# Editing a minibinder against a Bacteroidota WD40 repeat protein

Our target is a WD40 repeat domain-containing protein from Bacteroidota, possibly just one domain of it.

Target sequence: MRLQELKNKYEVSVFNELSDENLVGKADEWEYYSAIRLNGIIAIGWLSDDNILLINADGVFIYDILKKNIIFRDYENSFKKSISDDNLTFFVQSKSETVFIFGLRGGGGNLLTKDNTWKIEVVAIAWNIKVPRLLNYKNGKKYFLELQQNSYEGDKYVGFSKSENYFLIMGDGGLDVFSRLPDYNEPDGSDISTRR

We start from a helical minibinder of 83 residues.

Starting binder: MSERQRKLEEILEVLEEMIEEVKEEYKEHFEQVKEALERLIDGGEEDRENFMEVLSSAISYLFSRDREGFEMLLIIEREVMEV

Backbone model:
Amino acid sequence: MRLQELKNKYEVSVFNELSDENLVGKADEWEYYSAIRLNGIIAIGWLSDDNILLINADGVFIYDILKKNIIFRDYENSFKKSISDDNLTFFVQSKSETVFIFGLRGGGGNLLTKDNTWKIEVVAIAWNIKVPRLLNYKNGKKYFLELQQNSYEGDKYVGFSKSENYFLIMGDGGLDVFSRLPDYNEPDGSDISTRR
Amino acid sequence: MSERQRKLEEILEVLEEMIEEVKEEYKEHFEQVKEALERLIDGGEEDRENFMEVLSSAISYLFSRDREGFEMLLIIEREVMEV
């Protein structure tokens, strides 16, 4: 059968490269955390409190990582008004904070954790198909990440938060965010001293 | 019939086998790729660009949903790129 011949032809060169990696919403301690819908993102940045700066043609936005929503919108600011001369940082007026940015503009995201354990990268697996991949250097495992906000078409931009407790993937549809912090309802009543 | 057209016709025959094998819920995606390939066989560069876009959309959809279907679409891409 012609189809089976082609399956065999590509088993070693293509399918084996992909077969040992799980497409997962969870990779070791990392789990899918949230999706952010925003079209036309030019640049993003991690704030010092792990909130996310987002910039598009309409304005400047801040996503609250804990509340999982946008808490600030400034339609009077623009990329050109607050970008640094070297195009690597953006001044966030509401926070009085200068933030390293990445995406279509800026430098690059932080791709490797300080302890050299975790690397996030973008892998081209087919024409116009870009998949974020997480690598664990302690165990050698590789994880293709399941996205909820973005398709796998088109360019992706990735980077760890400053705390390294989060990373994000930016694409045409917005952001997909992963976290390695516990994401359960801590106040189920089991610890009355910290509950609420 | 040109060598290019003959190779594309052979790929079309494989795609028809894939449509018979793929899960019912994904047959429509493969049919869309087939329709774009049929136009490419008699077309030119614009039809090749359209085919690659249709194929890319199908690959992206199946990548997270069905490994066997995704792999079959990768075969189609690799074979067409050699033409």

The site combines the target's N-terminal helices, including L3, K7, Y10 and F15, with strands and loops around W127 and Y152. Every structure here is computed rather than measured, as is every verdict on whether binding rises, falls or stays put. Each candidate makes one edit to the incumbent, the best binder so far.

## 1. E21K

We begin in the binder's first helix, where E21 forms a salt bridge with target K7. The E21K variant is predicted to perform on par with the incumbent. Lysine only grazes target L3, and binder M72 loses its contact with target K7. The bridge appears dispensable, and we keep the starting design.

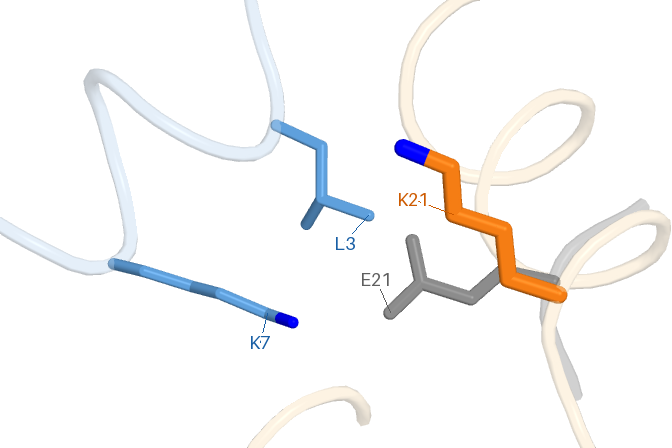
E21K beside target L3 and K7, with the old side chain gray, the new one orange and target residues blue. In every panel, a dashed line is a polar contact in that particular model; a bond that most other predictions lack is treated as absent in the text.

## 2. L74E

In the fourth helix, binder L74 rests against target F15. L74E is predicted to be a much weaker binder. It yields no reliable bound structure, but a likely problem is the cost of stripping water from a charge beside a greasy ring.

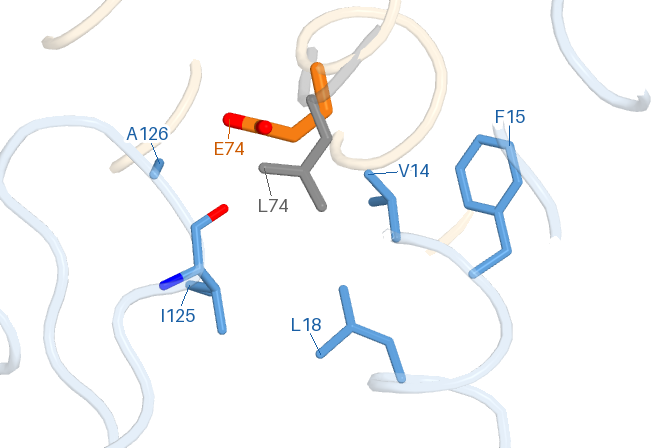
L74E with target V14, F15, L18, I125 and A126.

## 3. L74R

Now the same leucine, next to target F15, becomes arginine. Predicted binding worsens sharply, again without a trustworthy placement. Since both charges fare badly, this patch probably needs a nonpolar partner.

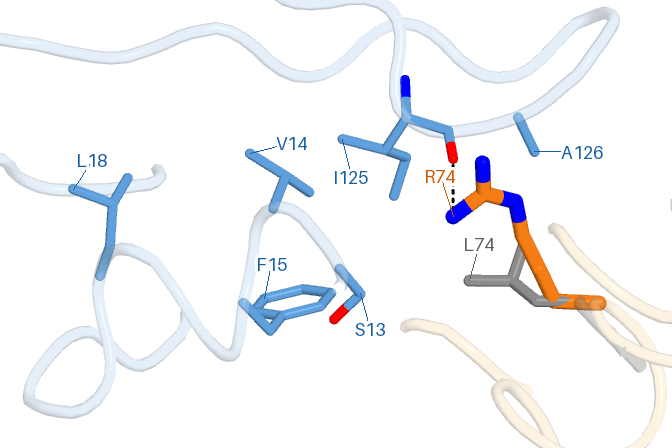
L74R with target S13, V14, F15, L18, I125 and A126.

## 4. E53Y

Binder E53, in the third helix, only brushes target W127 and E153. With E53Y, modelled engagement improves. Tyrosine lies against target W127, and binder S56 gains a hydrogen bond to target N128. Aromatic packing plausibly helps, as may removing an acid near target E153. This candidate becomes the incumbent.

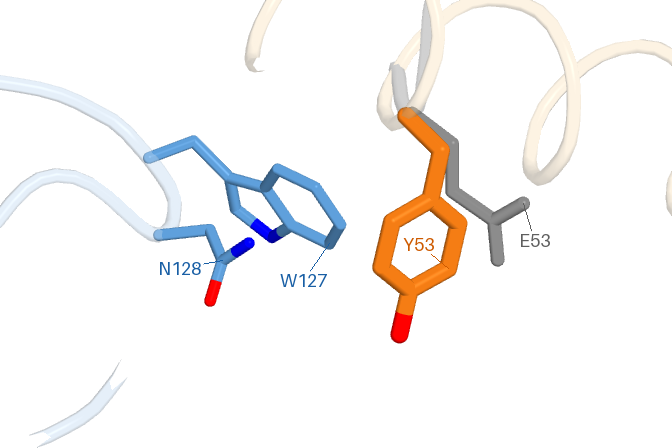
E53Y with target W127 and N128.

## 5. S56A

One turn along, binder S56 touches target W127 and hydrogen-bonds to target N128 and E153. The S56A variant is predicted to match the incumbent. Alanine gives up the hydrogen bonds but nestles against target W127 and I129. Either the packing compensates or those bonds contribute little. Serine stays.

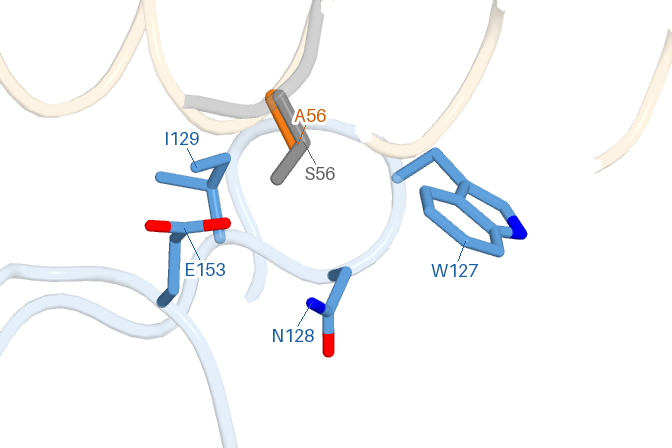
S56A with target W127, N128, I129 and E153.

## 6. E71S

Binder E71 leans on target F15, although it sits near a like charge, target E11. E71S is a weaker binder in the prediction. Serine makes no lasting contact with the target, suggesting that glutamate's reach to the ring is worth more than relief from repulsion.

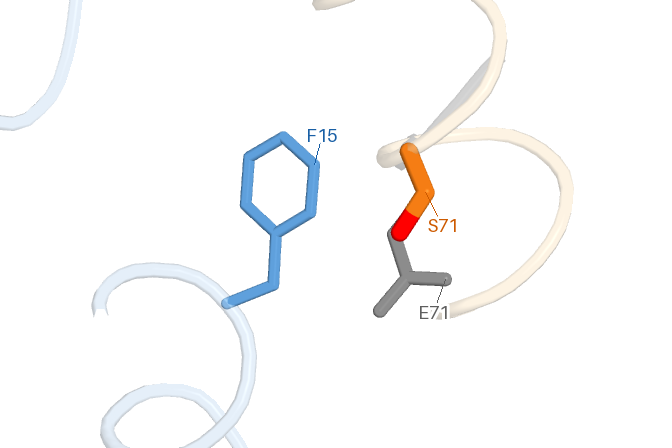
E71S with target F15.

## 7. L74F

We return to binder L74 and its contact with target F15, this time with phenylalanine. Computed binding worsens. The new ring touches target F15 and A126, but neighboring binder I75 loses its hold on F15. Taken with the charged variants, this suggests that the position needs both nonpolar character and the right shape.

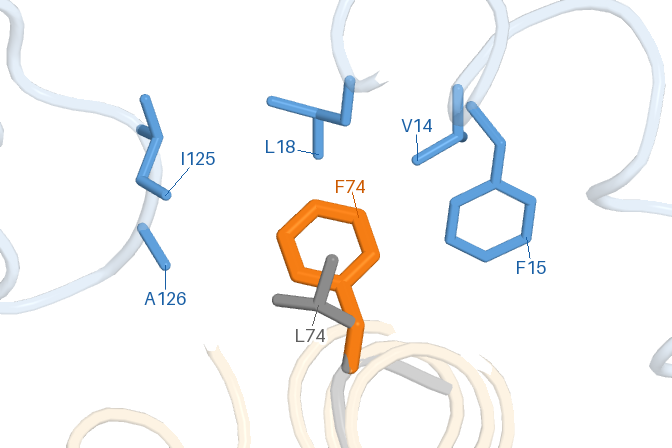
L74F with target V14, F15, L18, I125 and A126.

## 8. M52D

In the third helix, binder M52 lies against target W127. With M52D, modelled engagement drops steeply. Aspartate still touches the tryptophan, so the loss probably comes from chemistry: a short, charged group is a poor substitute for methionine's flexible, nonpolar chain.

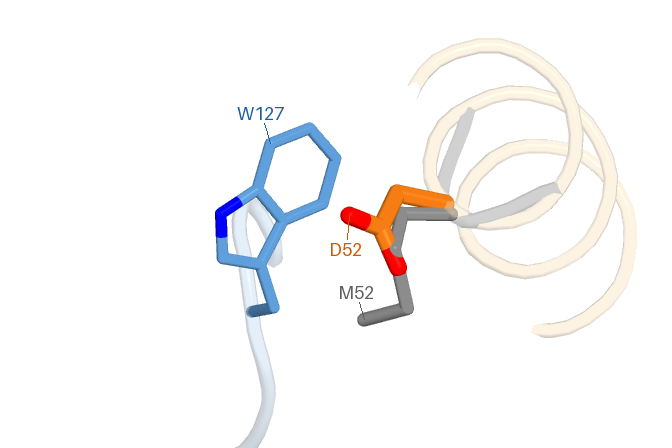
M52D with target W127.

## 9. I75D

Binder I75, in the fourth helix, sits among target L6, K7, Y10 and F15. The I75D variant is predicted to perform far worse than the incumbent, and no dependable complex emerges. Even with a lysine nearby, this largely hydrophobic pocket seems unable to accommodate an acid.

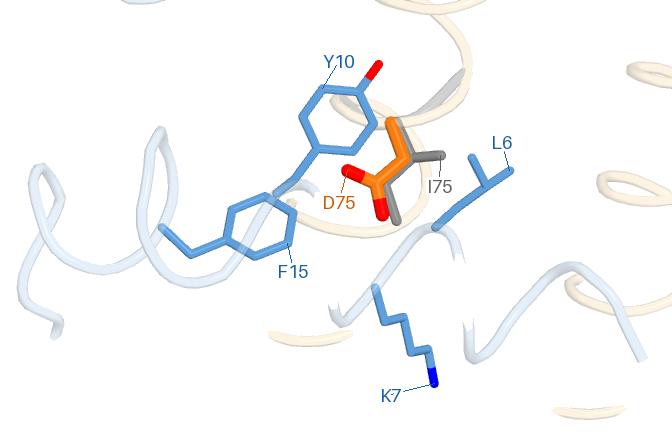
I75D laid onto the earlier design's pose, with target L6, K7, Y10 and F15.

## 10. E77D

Binder E77 contacts target A126 and W127 and hydrogen-bonds to the W127 backbone. E77D is predicted to be a stronger binder. Aspartate keeps that bond and the A126 contact, though it no longer packs against the tryptophan. Elsewhere, binder M81 now meets target W127, binder L74 reaches target V14, and binder S56 presses against target E153.

The shorter side chain may let the surfaces settle closer together. Our incumbent now carries both E53Y and E77D.

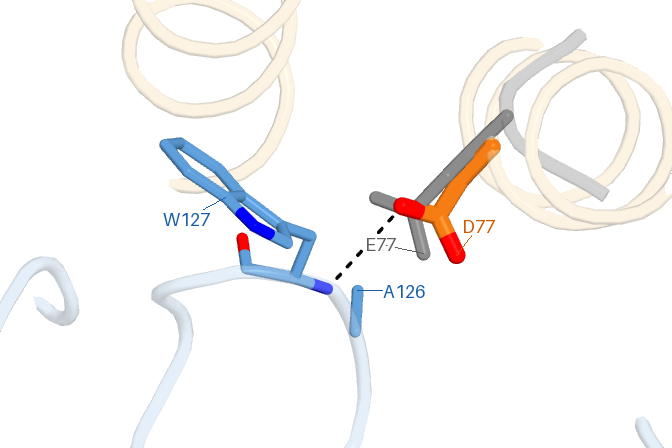
E77D with target A126 and W127.

## 11. E17K

Back in the first helix, binder E17 touches target L3 and hydrogen-bonds to the backbone of target M1. With E17K, predicted binding falls heavily, and the placement becomes uncertain. Lysine cannot accept that hydrogen bond, and it may be repelled by the target's positively charged amino terminus.

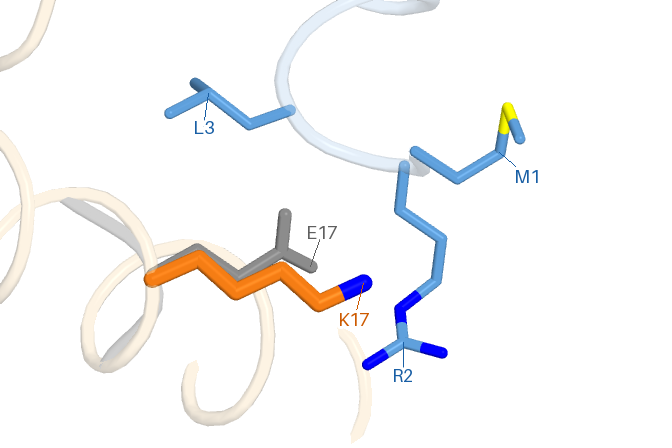
E17K laid onto the earlier design's pose, with target M1, R2 and L3.

## 12. S64F

Binder S64, in a loop, makes only glancing contact with target L23 and Y152. With S64F, modelled engagement is comparable to the incumbent's. The ring spreads across target L23, F144, L145, E146 and Y152. However, binder S60 loses its packing with target E153, and binder R67 with target L18. Gains and losses may cancel, and we keep serine.

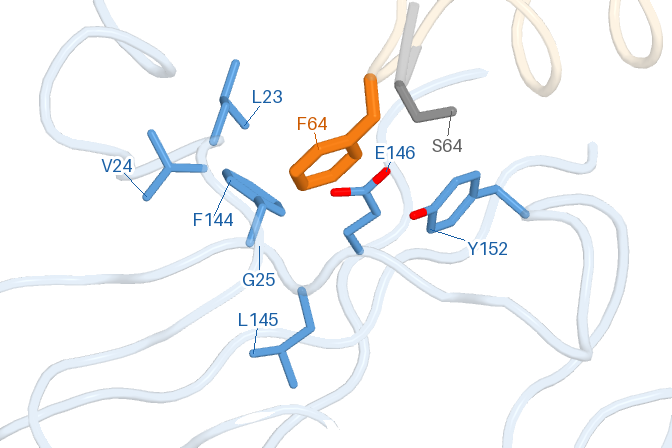
S64F with target L23, V24, G25, F144, L145, E146 and Y152.

## 13. D77G

Binder D77 touches target A126 and hydrogen-bonds to the backbone of target W127. The D77G variant is predicted to perform much worse. Glycine scarcely reaches the tryptophan, which trades binder Y53 and S56 for L55, I59 and L74. Binder E17 also loses its bond to target M1.

Both acids tried here supply a hydrogen bond that glycine cannot, so that bond may hold the loop in place. Glycine could also loosen the binder's helix.

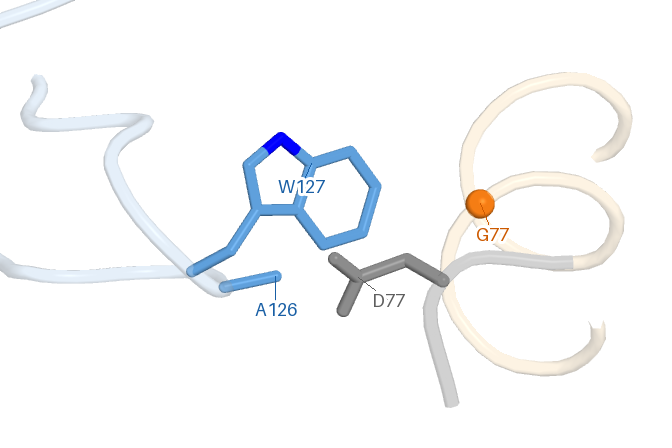
D77G with target A126 and W127.

## 14. R78L

Next door, binder R78 lies along target Y10 and hydrogen-bonds to the backbone of target I125. R78L is expected to be a weaker binder. Leucine touches target Y10 and V14 but cannot make that bond. Binder D77 loses its own bond to target W127, while binder L74 and S60 lose packing contacts. Arginine probably helps secure this whole stretch.

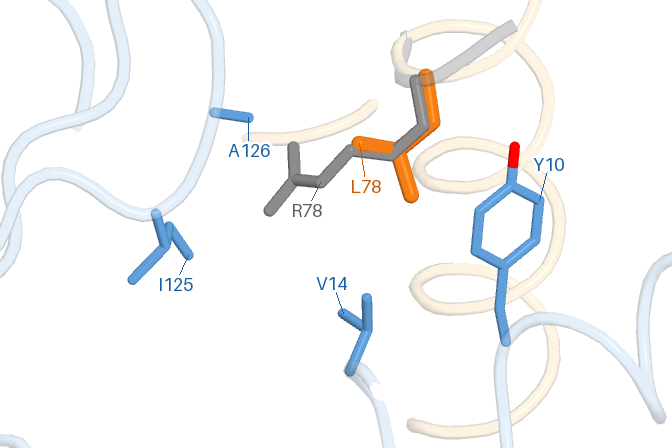
R78L with target Y10, V14, I125 and A126.

## 15. L40A

Binder L40, in the second helix, has no persistent contact with the target. With L40A, predicted binding holds, as we might expect away from the interface. Alanine makes no lasting contact either. Binder E79 gains a salt bridge to target R2, and binder S60 loses packing with target E153, with no apparent net effect. Leucine stays.

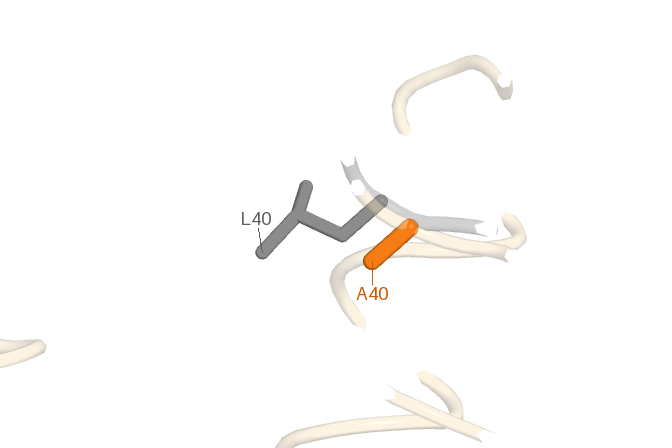
L40A, with no target residue close enough to be drawn.

## 16. E21L

We revisit binder E21 and its salt bridge to target K7, now with leucine. Modelled engagement is about the same. Leucine merely skims target L3, while binder E17 loses its bond to target M1 and binder M72 its contact with target K7. As with lysine, the bridge seems optional. The tolerated loss at E17 also hints that E17K suffers from more than a missing hydrogen bond. We keep the incumbent.

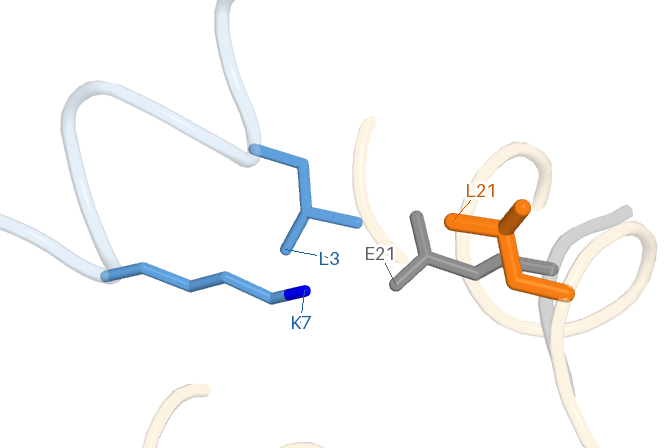
E21L with target L3 and K7.

## 17. E82V

Near the binder's C-terminus, E82 only just reaches target K9 and Y10. The E82V variant is predicted to perform far worse, with no reliable bound structure. Such light contacts do not explain the drop, though lost attraction to target K9 or valine's poor fit in helices could contribute.

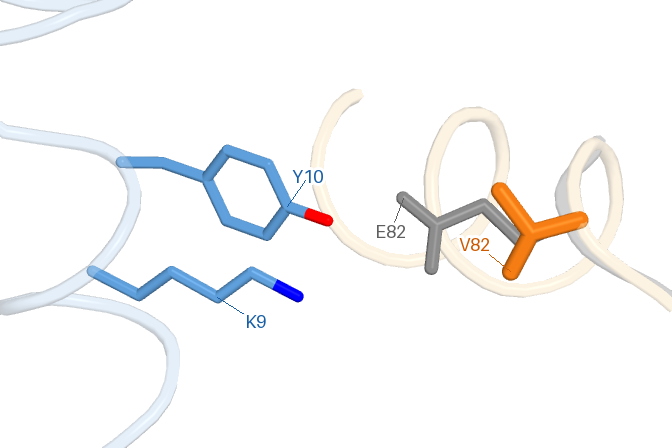
E82V laid onto the earlier design's pose, with target K9 and Y10.

## What this target wants

The best design carries E53Y and E77D. It is predicted to bind far better than the starting design, with a confidently modelled interface.

Final binder: MSERQRKLEEILEVLEEMIEEVKEEYKEHFEQVKEALERLIDGGEEDRENFMYVLSSAISYLFSRDREGFEMLLIIDREVMEV

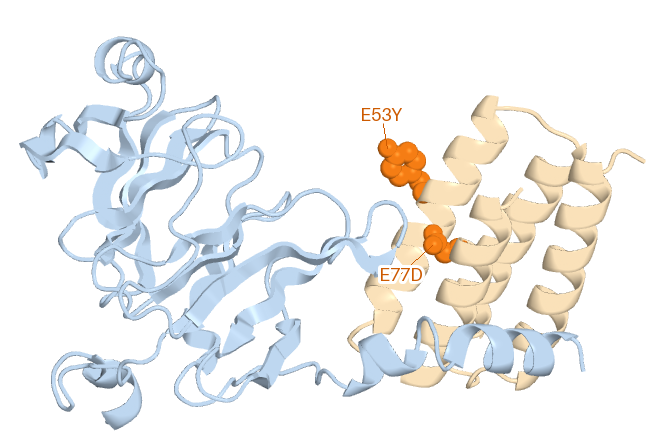
The final complex, with the target pale blue, the binder pale orange and the side chains that differ from the start as orange spheres.

The predictions favor a nonpolar center: binder L74 and I75 against the surface around target F15, and binder M52 and Y53 against target W127. Binder F63 and F70 also cover hydrophobic target residues, but neither is tested here.

Around that center, they favor side chains that hydrogen-bond to the target's backbone, with aspartate ahead of glutamate at binder position 77 and arginine at 78. They also favor keeping the binder's glutamates at 17, 71 and 82. Positions 21, 40, 56 and 64 tolerate the edits tried, without gaining from them.

The changes to avoid, on these predictions, are acids at 52 and 75, either charge or an aromatic ring at 74, glycine at 77 and a charge reversal at 17.